The starting design is a 76-residue minibinder that lays two helices against a bacterial FCP1 homology domain-containing protein.

Target sequence: MKNNNQTEKMRISFDLDEVLFVSPKTHKIEKPPIFPFSVMYKERVRFGATELINKLQELGYEVWVYTSSYRTQSYIKKLFKLYHIRFDGIVNAQRHLAEVQRDNKTILPQKLPNRYRISLHIDDETIVCTLGQQYGYNTYQLNAQDDDWKEKIIERAAEIKKNLGN

Starting binder: SLEEELKAQKKELEKEHENFKDEREADLRKALAKSGLSDDKKAAVMKMFQQIRKEVREDFEEEWEDYEKEVKKRAQ

Structure prediction before any mutation:
């Protein structure tokens, strides 16, 4: 039985494009913000994201963004605030380049979640998820037709948390 | 040189950010033209957008300063 006396929460990260940001033409979306914010922030958020992220934080996880886009942390924070989502950390392309790739002579993956102590990364790209085995980070590969993604991610996170505790 | 590379990288990122924001501004102006809102309300919306643009620009400058310091520190 684990209690909240542990000093470090397990970190879970989400990609943005094709994971949290989806097209309303192909996916059910969260209610867009009211005009004019709906035009200022044209990205649309995958239906269920607010419930999932808030639930993960309620369960004691930190929730991060790990994106290869150059959107600033401020832009991401302001956008997701409209959906009542607060991330515990944000790795954008600038941060990744500075902290992961810049000082390494070897070309590293576009995402290296374990560098940020992220234990589970959610991504749609097969290459990112496959490289997790090589570089030692756990993944959940999200596909476009994953209607029960919330339940599956919660289950995967609990499985990983149990293994880290043991 | 490292200084020249950092200056070029910053300039390219600035260009990408400004193109993104210019596209969003154009979209917003188009939406306002079709909205039926009064001139006063249109001006208030544009003022809000420009304030957000300013805040995002300030955060970019802070992120860049932190990045630049770290890169220069490691080069020593």
């Amino acid at each position: 039985m684990k209690n909240n006396n542990q000093t470090e929460k397990m970190r879970i990260s989400f990609d943005l494009d094709e994971v949290l940001f989806v097209s309303p033409k192909t996916h059910k979306i969260e209610k867009p913000p009211i005009f004019p914010f709906s035009v200022m922030y044209k990205e649309r958020v995958r239906f269920g994201a607010t419930e999932l992220i808030n639930k993960l934080q309620e369960l004691g996880y930190e929730v991060w963004v790990y994106t290869s886009s150059y959107r600033t942390q401020s832009y991401i924070k302001k956008l997701f605030k409209l959906y009542h989502i607060r991330f515990d950390g944000i790795v954008n392309a600038q941060r990744h380049l500075a902290e992961v790739q810049r000082d390494n002579k070897t070309i590293l993956p576009q995402k290296l979640p374990n560098r940020y102590r992220i234990s589970l990364h959610i991504d749609d790209e097969t290459i990112v998820c496959t490289l997790g085995q090589q570089y030692g980070y756990n993944t959940y590969q999200l596909n476009a037709q994953d209607d029960d993604w919330k339940e599956k991610i919660i289950e995967r996170a609990a499985e990983i948390k149990k293994n880290l505790g043991n | 040189s490292l200084e020249e590379e950092l200056k070029a990288q910053k300039k390219e990122l600035e260009k990408e950010h400004e193109n993104f924001k210019d596209e969003r501004e154009a979209d917003l102006r188009k939406a306002l033209a079709k909205s039926g809102l009064s001139d006063d309300k249109k001006a208030a919306v544009m003022k809000m957008f420009q304030q957000i643009r300013k805040e995002v620009r300030e955060d970019f400058e802070e992120e860049w300063e932190d990045y630049e310091k770290e890169v220069k520190k490691r080069a020593q």

Binder helix 1 runs past the target's Tyr70, Tyr75, Lys42 and Phe35. Helix 2 returns over the target's Pro36, Met40 and Thr72 toward Ala98. Every structure and binding effect here is computed, with no laboratory measurement behind it. Each step alters the binder's parent sequence, the best design up to that point.

## Step 1

Q: What does changing valine 45 to isoleucine do?

A: Predicted binding is about the same. Both side chains rest on target Pro36, and the extra carbon finds no new partner. The parent sequence stays.

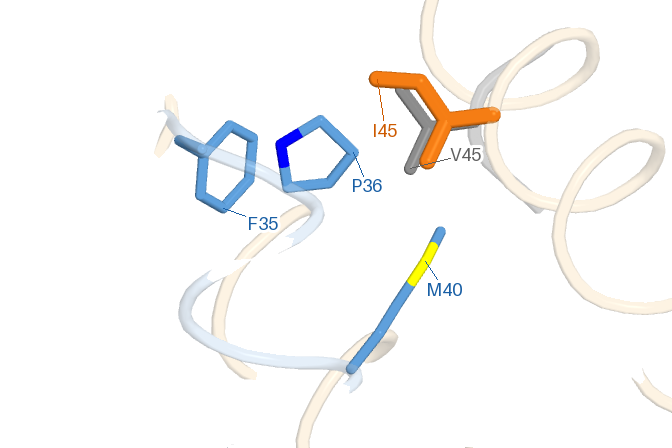
Valine 45 (old, gray) to isoleucine (new, orange), with target Phe35, Pro36 and Met40 in blue. Throughout, dashed lines are the polar contacts of just the one model drawn; the description keeps to bonds found in a majority of the models.

## Step 2

Q: What follows from aspartate 27 to glutamate, phenylalanine 49 to isoleucine, glutamate 55 to histidine and glutamate 63 to alanine?

A: The variant underperforms badly in silico and is dropped. It has no reliable pose, so its contacts are unknown. The original residues form salt bridges with target Lys42 and Lys78, cover Met40, and hydrogen-bond to Gln73 and Asn92. No single replacement can be blamed.

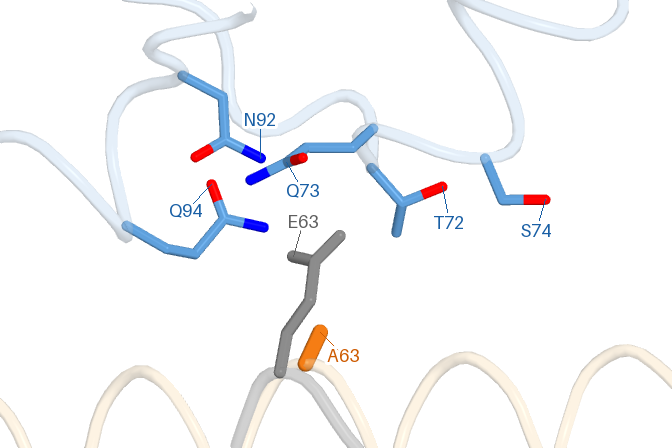
Glutamate 63 to alanine, overlaid on the earlier pose, near target Gln73, Asn92 and Gln94.

## Step 3

Q: How does the binder fare with glutamine 9 to alanine, glutamate 12 to aspartate, leucine 13 to alanine and aspartate 27 to glutamate?

A: It is a better predicted binder and becomes the parent sequence. Binder Ala13 still meets target Tyr70, Glu27 keeps the salt bridge to target Lys42, and positions 9 and 12 make no lasting contact. The binder gains packing against target Tyr70, Tyr75 and Phe35, although its Arg24 loses a salt bridge to target Glu43. The four replacements share the credit.

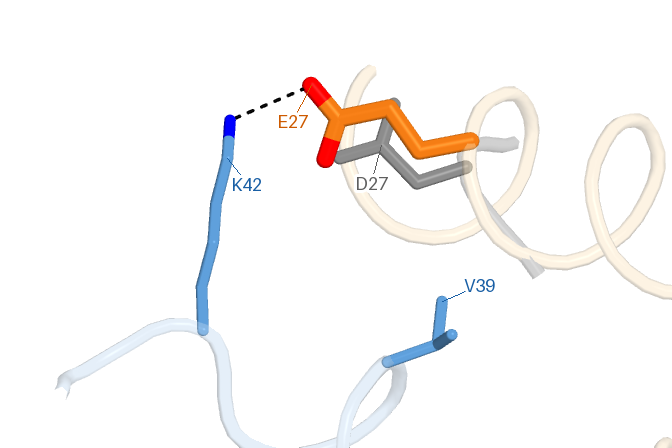
Aspartate 27 to glutamate, beside target Val39 and Lys42.

## Step 4

Q: What is the effect of alanine 31 to aspartate?

A: Predicted binding is weaker, so alanine stays. The aspartate forms a salt bridge with target Lys42, but the pose shifts and binder positions 31 and 32 both leave target Phe35. A charge probably suits this hydrophobic patch poorly.

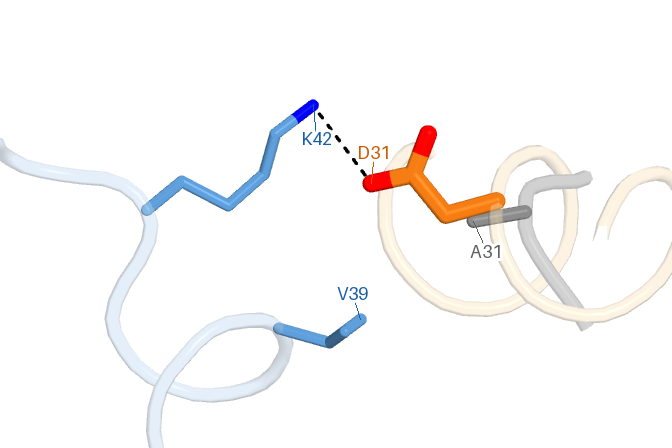
Alanine 31 to aspartate near target Val39 and Lys42, with the old binder overlaid on the new pose.

## Step 5

Q: What happens with glutamate 5 to arginine?

A: This variant outperforms the parent sequence in silico by a wide margin and takes its place. The glutamate had no stable partner. Arginine lies against target Leu97 and Asp103 and hydrogen-bonds to the backbone of target Arg102 and Asn104, plausibly because it is long and can donate to carbonyl oxygens. The pose shifts, bringing binder Leu2, Leu6 and Ala9 onto target Arg102, Leu97 and Tyr70, respectively.

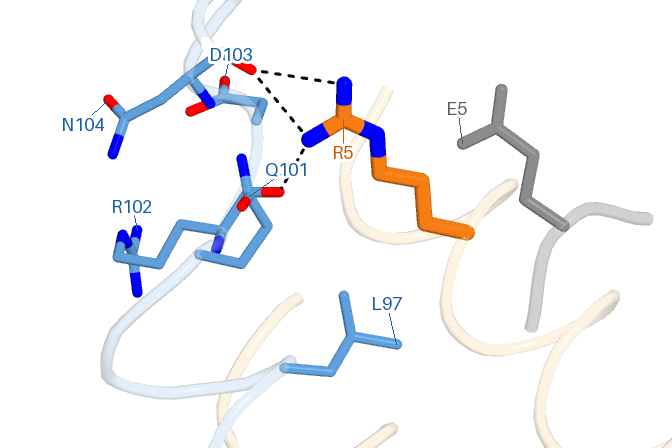
Glutamate 5 to arginine near target Leu97, Arg102, Asp103 and Asn104, with the old binder overlaid on the new pose.

## Step 6

Q: What comes of arginine 5 to glutamate, leucine 6 to aspartate, valine 45 to alanine and tyrosine 67 to methionine?

A: The result is a poorer predicted binder and is discarded. The pose moves, and binder position 5 loses its hold on the target loop. Position 6 leaves target Leu97, position 45 only grazes target Pro36, and position 67 gives up target Arg95. Undoing step 5 probably contributes, though its share is not isolated.

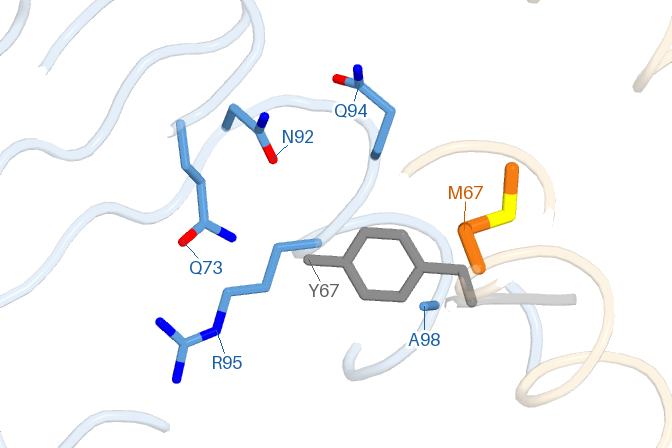
Tyrosine 67 to methionine, near target Gln94, Arg95 and Ala98.

## Step 7

Q: What about leucine 2 to glutamate, alanine 31 to isoleucine, phenylalanine 60 to threonine and tyrosine 67 to asparagine?

A: Together they weaken predicted binding, and none is kept. Binder position 2 loses target Leu97, position 31 loses target Phe35, and position 60 nearly lets go of target Thr72. Binder Asn67 reaches only target Ala98. Thinner packing at several sites may account for the decline.

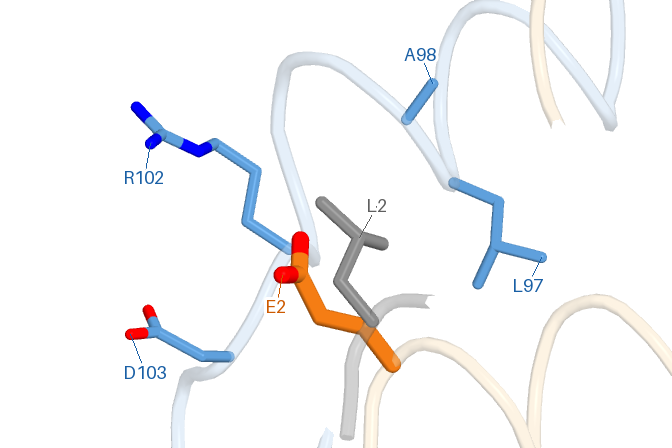
Leucine 2 to glutamate, near target Leu97, Arg102 and Asp103.

## Step 8

Q: How does alanine 9 to leucine turn out?

A: Predicted binding is much weaker, and the parent sequence stands. Alanine sits against target Tyr70, whereas leucine only brushes it. The pose shifts, and binder Arg5 loses target Leu97 and its hydrogen bond to target Arg102. The larger side chain seems to prevent helix 1 from settling closely.

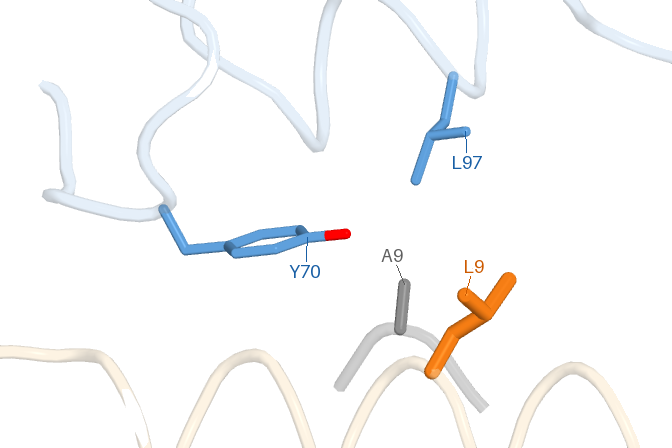
Alanine 9 to leucine, beside target Tyr70 and Leu97.

## Step 9

Q: What does valine 45 to isoleucine do in the current parent sequence?

A: The two perform about equally in silico, so valine remains. Either residue touches target Pro36, and binder Leu28's loss of contact with target Val39 has little apparent cost.

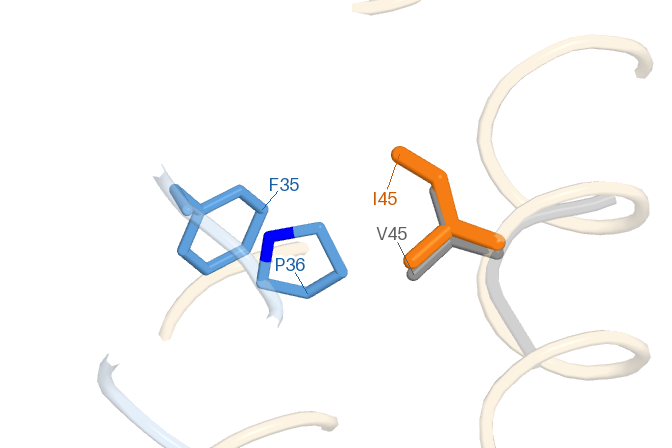
Valine 45 to isoleucine, beside target Phe35 and Pro36.

## Step 10

Q: What results from isoleucine 52 to tryptophan?

A: The variant is a far better predicted binder and is the new parent sequence. Isoleucine reaches only target Met40. Tryptophan keeps that contact and adds both packing and a hydrogen bond with target Tyr41. Its broad ring and NH donor likely outweigh the hydrogen bond lost between binder Asp59 and target Ser74.

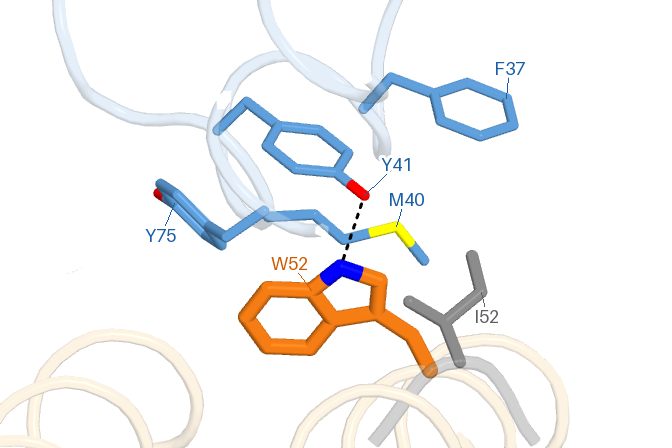
Isoleucine 52 to tryptophan, among target Phe37, Met40, Tyr41 and Tyr75.

## Step 11

Q: What happens with glutamate 55 to tyrosine?

A: Predicted binding hardly moves, and the replacement is not adopted. In this parent sequence the glutamate only skims target Lys78, and tyrosine finds no regular partner. Binder Arg24 trades its bonds to target Met40, Glu43 and Tyr75 for one to the target's Val39 backbone, without evident penalty.

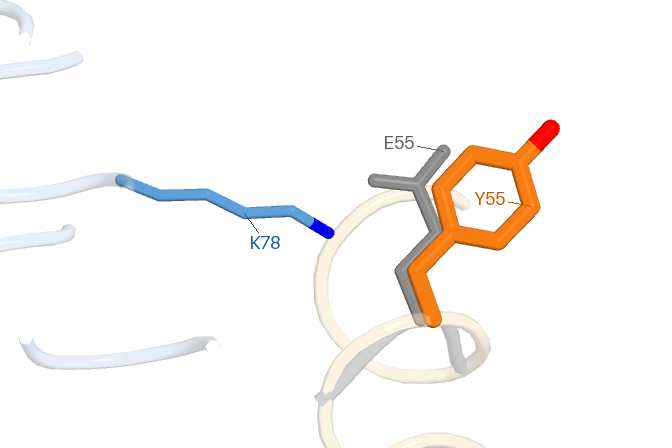
Glutamate 55 to tyrosine, near target Lys78.

## Step 12

Q: How does the design respond to aspartate 12 to arginine, glutamate 16 to lysine, phenylalanine 49 to glutamate and glutamate 55 to lysine?

A: It underperforms heavily in silico and is set aside. No dependable pose emerges. The three original acids have only marginal contacts, while binder Phe49 covers target Met40. Putting a charge on that hydrophobic site, or adding positive charge near target Lys78, could be responsible, but the causes cannot be separated.

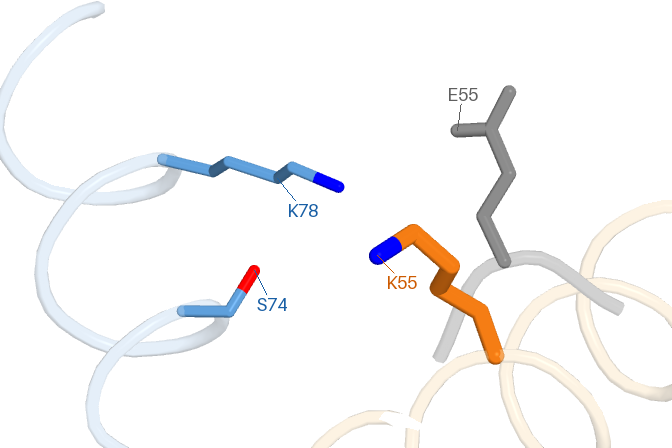
Glutamate 55 to lysine, near target Ser74 and Lys78.

## Step 13

Q: What is the outcome of tyrosine 67 to aspartate?

A: Predicted binding is essentially unchanged, and tyrosine is retained. The ring's packing on target Gln94, Arg95 and Ala98 gives way to a hydrogen bond with Gln94, while binder Glu63 rearranges its own bonds. The ring appears dispensable, perhaps because polar contacts compensate.

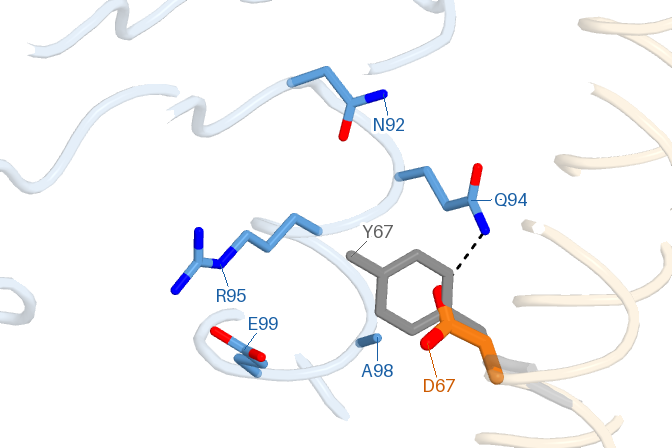
Tyrosine 67 to aspartate, near target Gln94, Arg95 and Ala98.

## Step 14

Q: What does leucine 6 to glycine do?

A: It yields a poorer predicted binder, so leucine stays. Glycine has no side chain to cover target Leu97 and also tends to loosen helices. Binder Arg24 rearranges too, but a similar change was neutral in step 11, making the missing leucine the likelier cause.

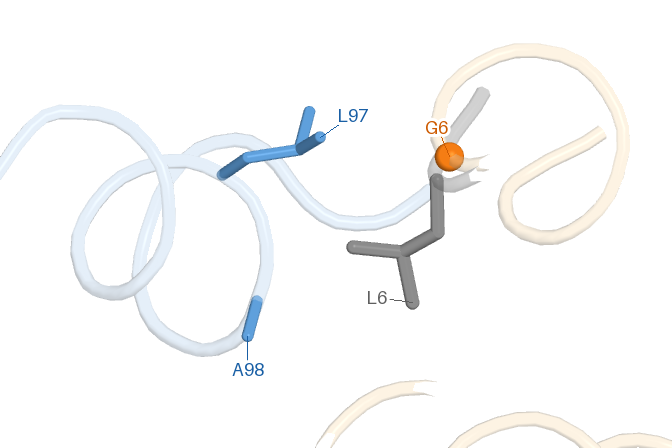
Leucine 6 to glycine, beside target Leu97 and Ala98.

## Step 15

Q: How does aspartate 59 to phenylalanine compare?

A: It is level with the parent sequence in silico and is not carried forward. The salt bridge to target Lys78 is exchanged for ring packing on target Thr72, Ser74, Tyr75 and Lys78, while binder Phe60 loses target Thr72. Gains and losses appear to cancel.

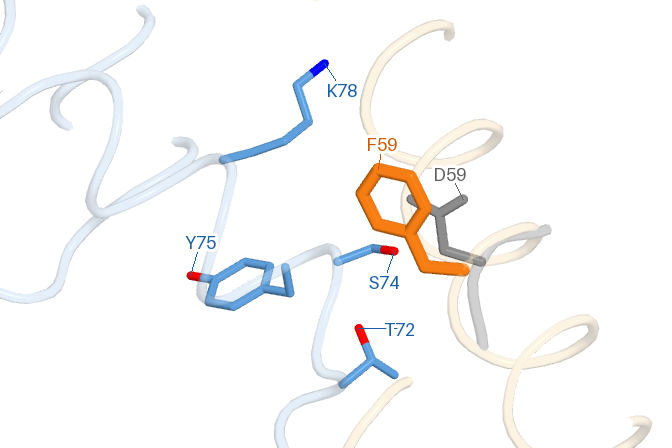
Aspartate 59 to phenylalanine, among target Thr72, Ser74, Tyr75 and Lys78.

## Step 16

Q: What follows from alanine 13 to tyrosine?

A: The variant underperforms in silico, and alanine is kept. Both residues lie against target Tyr70, so the contacts leave the decline unexplained.

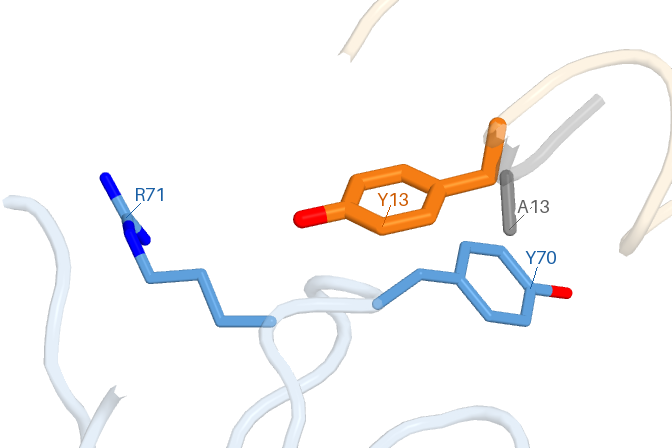
Alanine 13 to tyrosine, beside target Tyr70 and Arg71.

## Step 17

Q: What is the effect of alanine 9 to isoleucine?

A: Predicted binding weakens, and the parent sequence is unchanged. Isoleucine still meets target Tyr70, but binder Arg5 loses target Asp103 and its hydrogen bonds to target Arg102 and Asn104. As with leucine, bulk here seems to disturb the neighboring anchor.

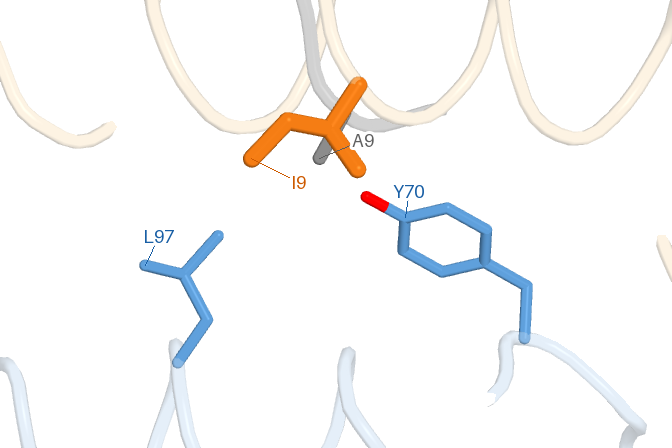
Alanine 9 to isoleucine, beside target Tyr70 and Leu97.

## The resulting design

The best design comes from step 10 and also carries the replacements of steps 3 and 5. Its predicted binding is much stronger than the starting design's, and its interface is modelled with confidence.

Final binder: SLEERLKAAKKDAEKEHENFKDEREAELRKALAKSGLSDDKKAAVMKMFQQWRKEVREDFEEEWEDYEKEVKKRAQ

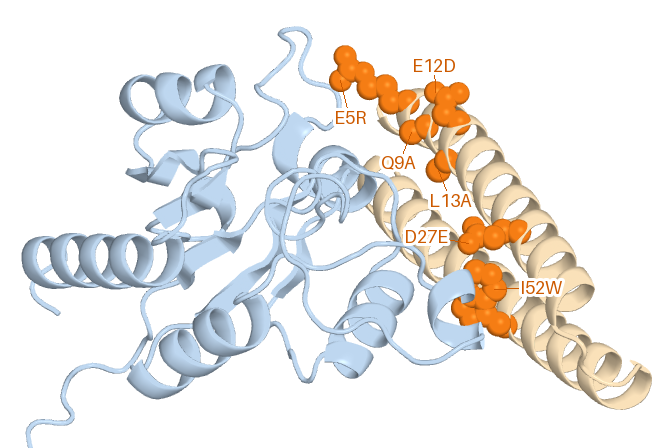
The final complex, with the target pale blue, the binder pale orange and side chains that differ from the start as orange spheres.

## What the target wants

The predictions favor two binder anchors: arginine at position 5, bonding to the backbone of target Arg102 and Asn104, and tryptophan at position 52, against target Met40 and Tyr41. They also favor leucine at binder position 6 on target Leu97, and alanine at positions 9 and 13 against target Tyr70.

In the final model, binder Leu28, Ala31, Leu32, Val45, Met48 and Phe49 cover the hydrophobic stretch from target Phe35 to Met40. Binder Arg24, Glu27 and Glu63 supply polar contacts, though their individual worth is not established. Binder positions 45, 55, 59 and 67 tolerate the single replacements tried.

The predictions argue against bulk at binder position 9, tyrosine at 13, glycine at 6 and aspartate at 31. Replacing Phe49 also calls for caution, since both variants without a reliable pose did so, albeit alongside other changes.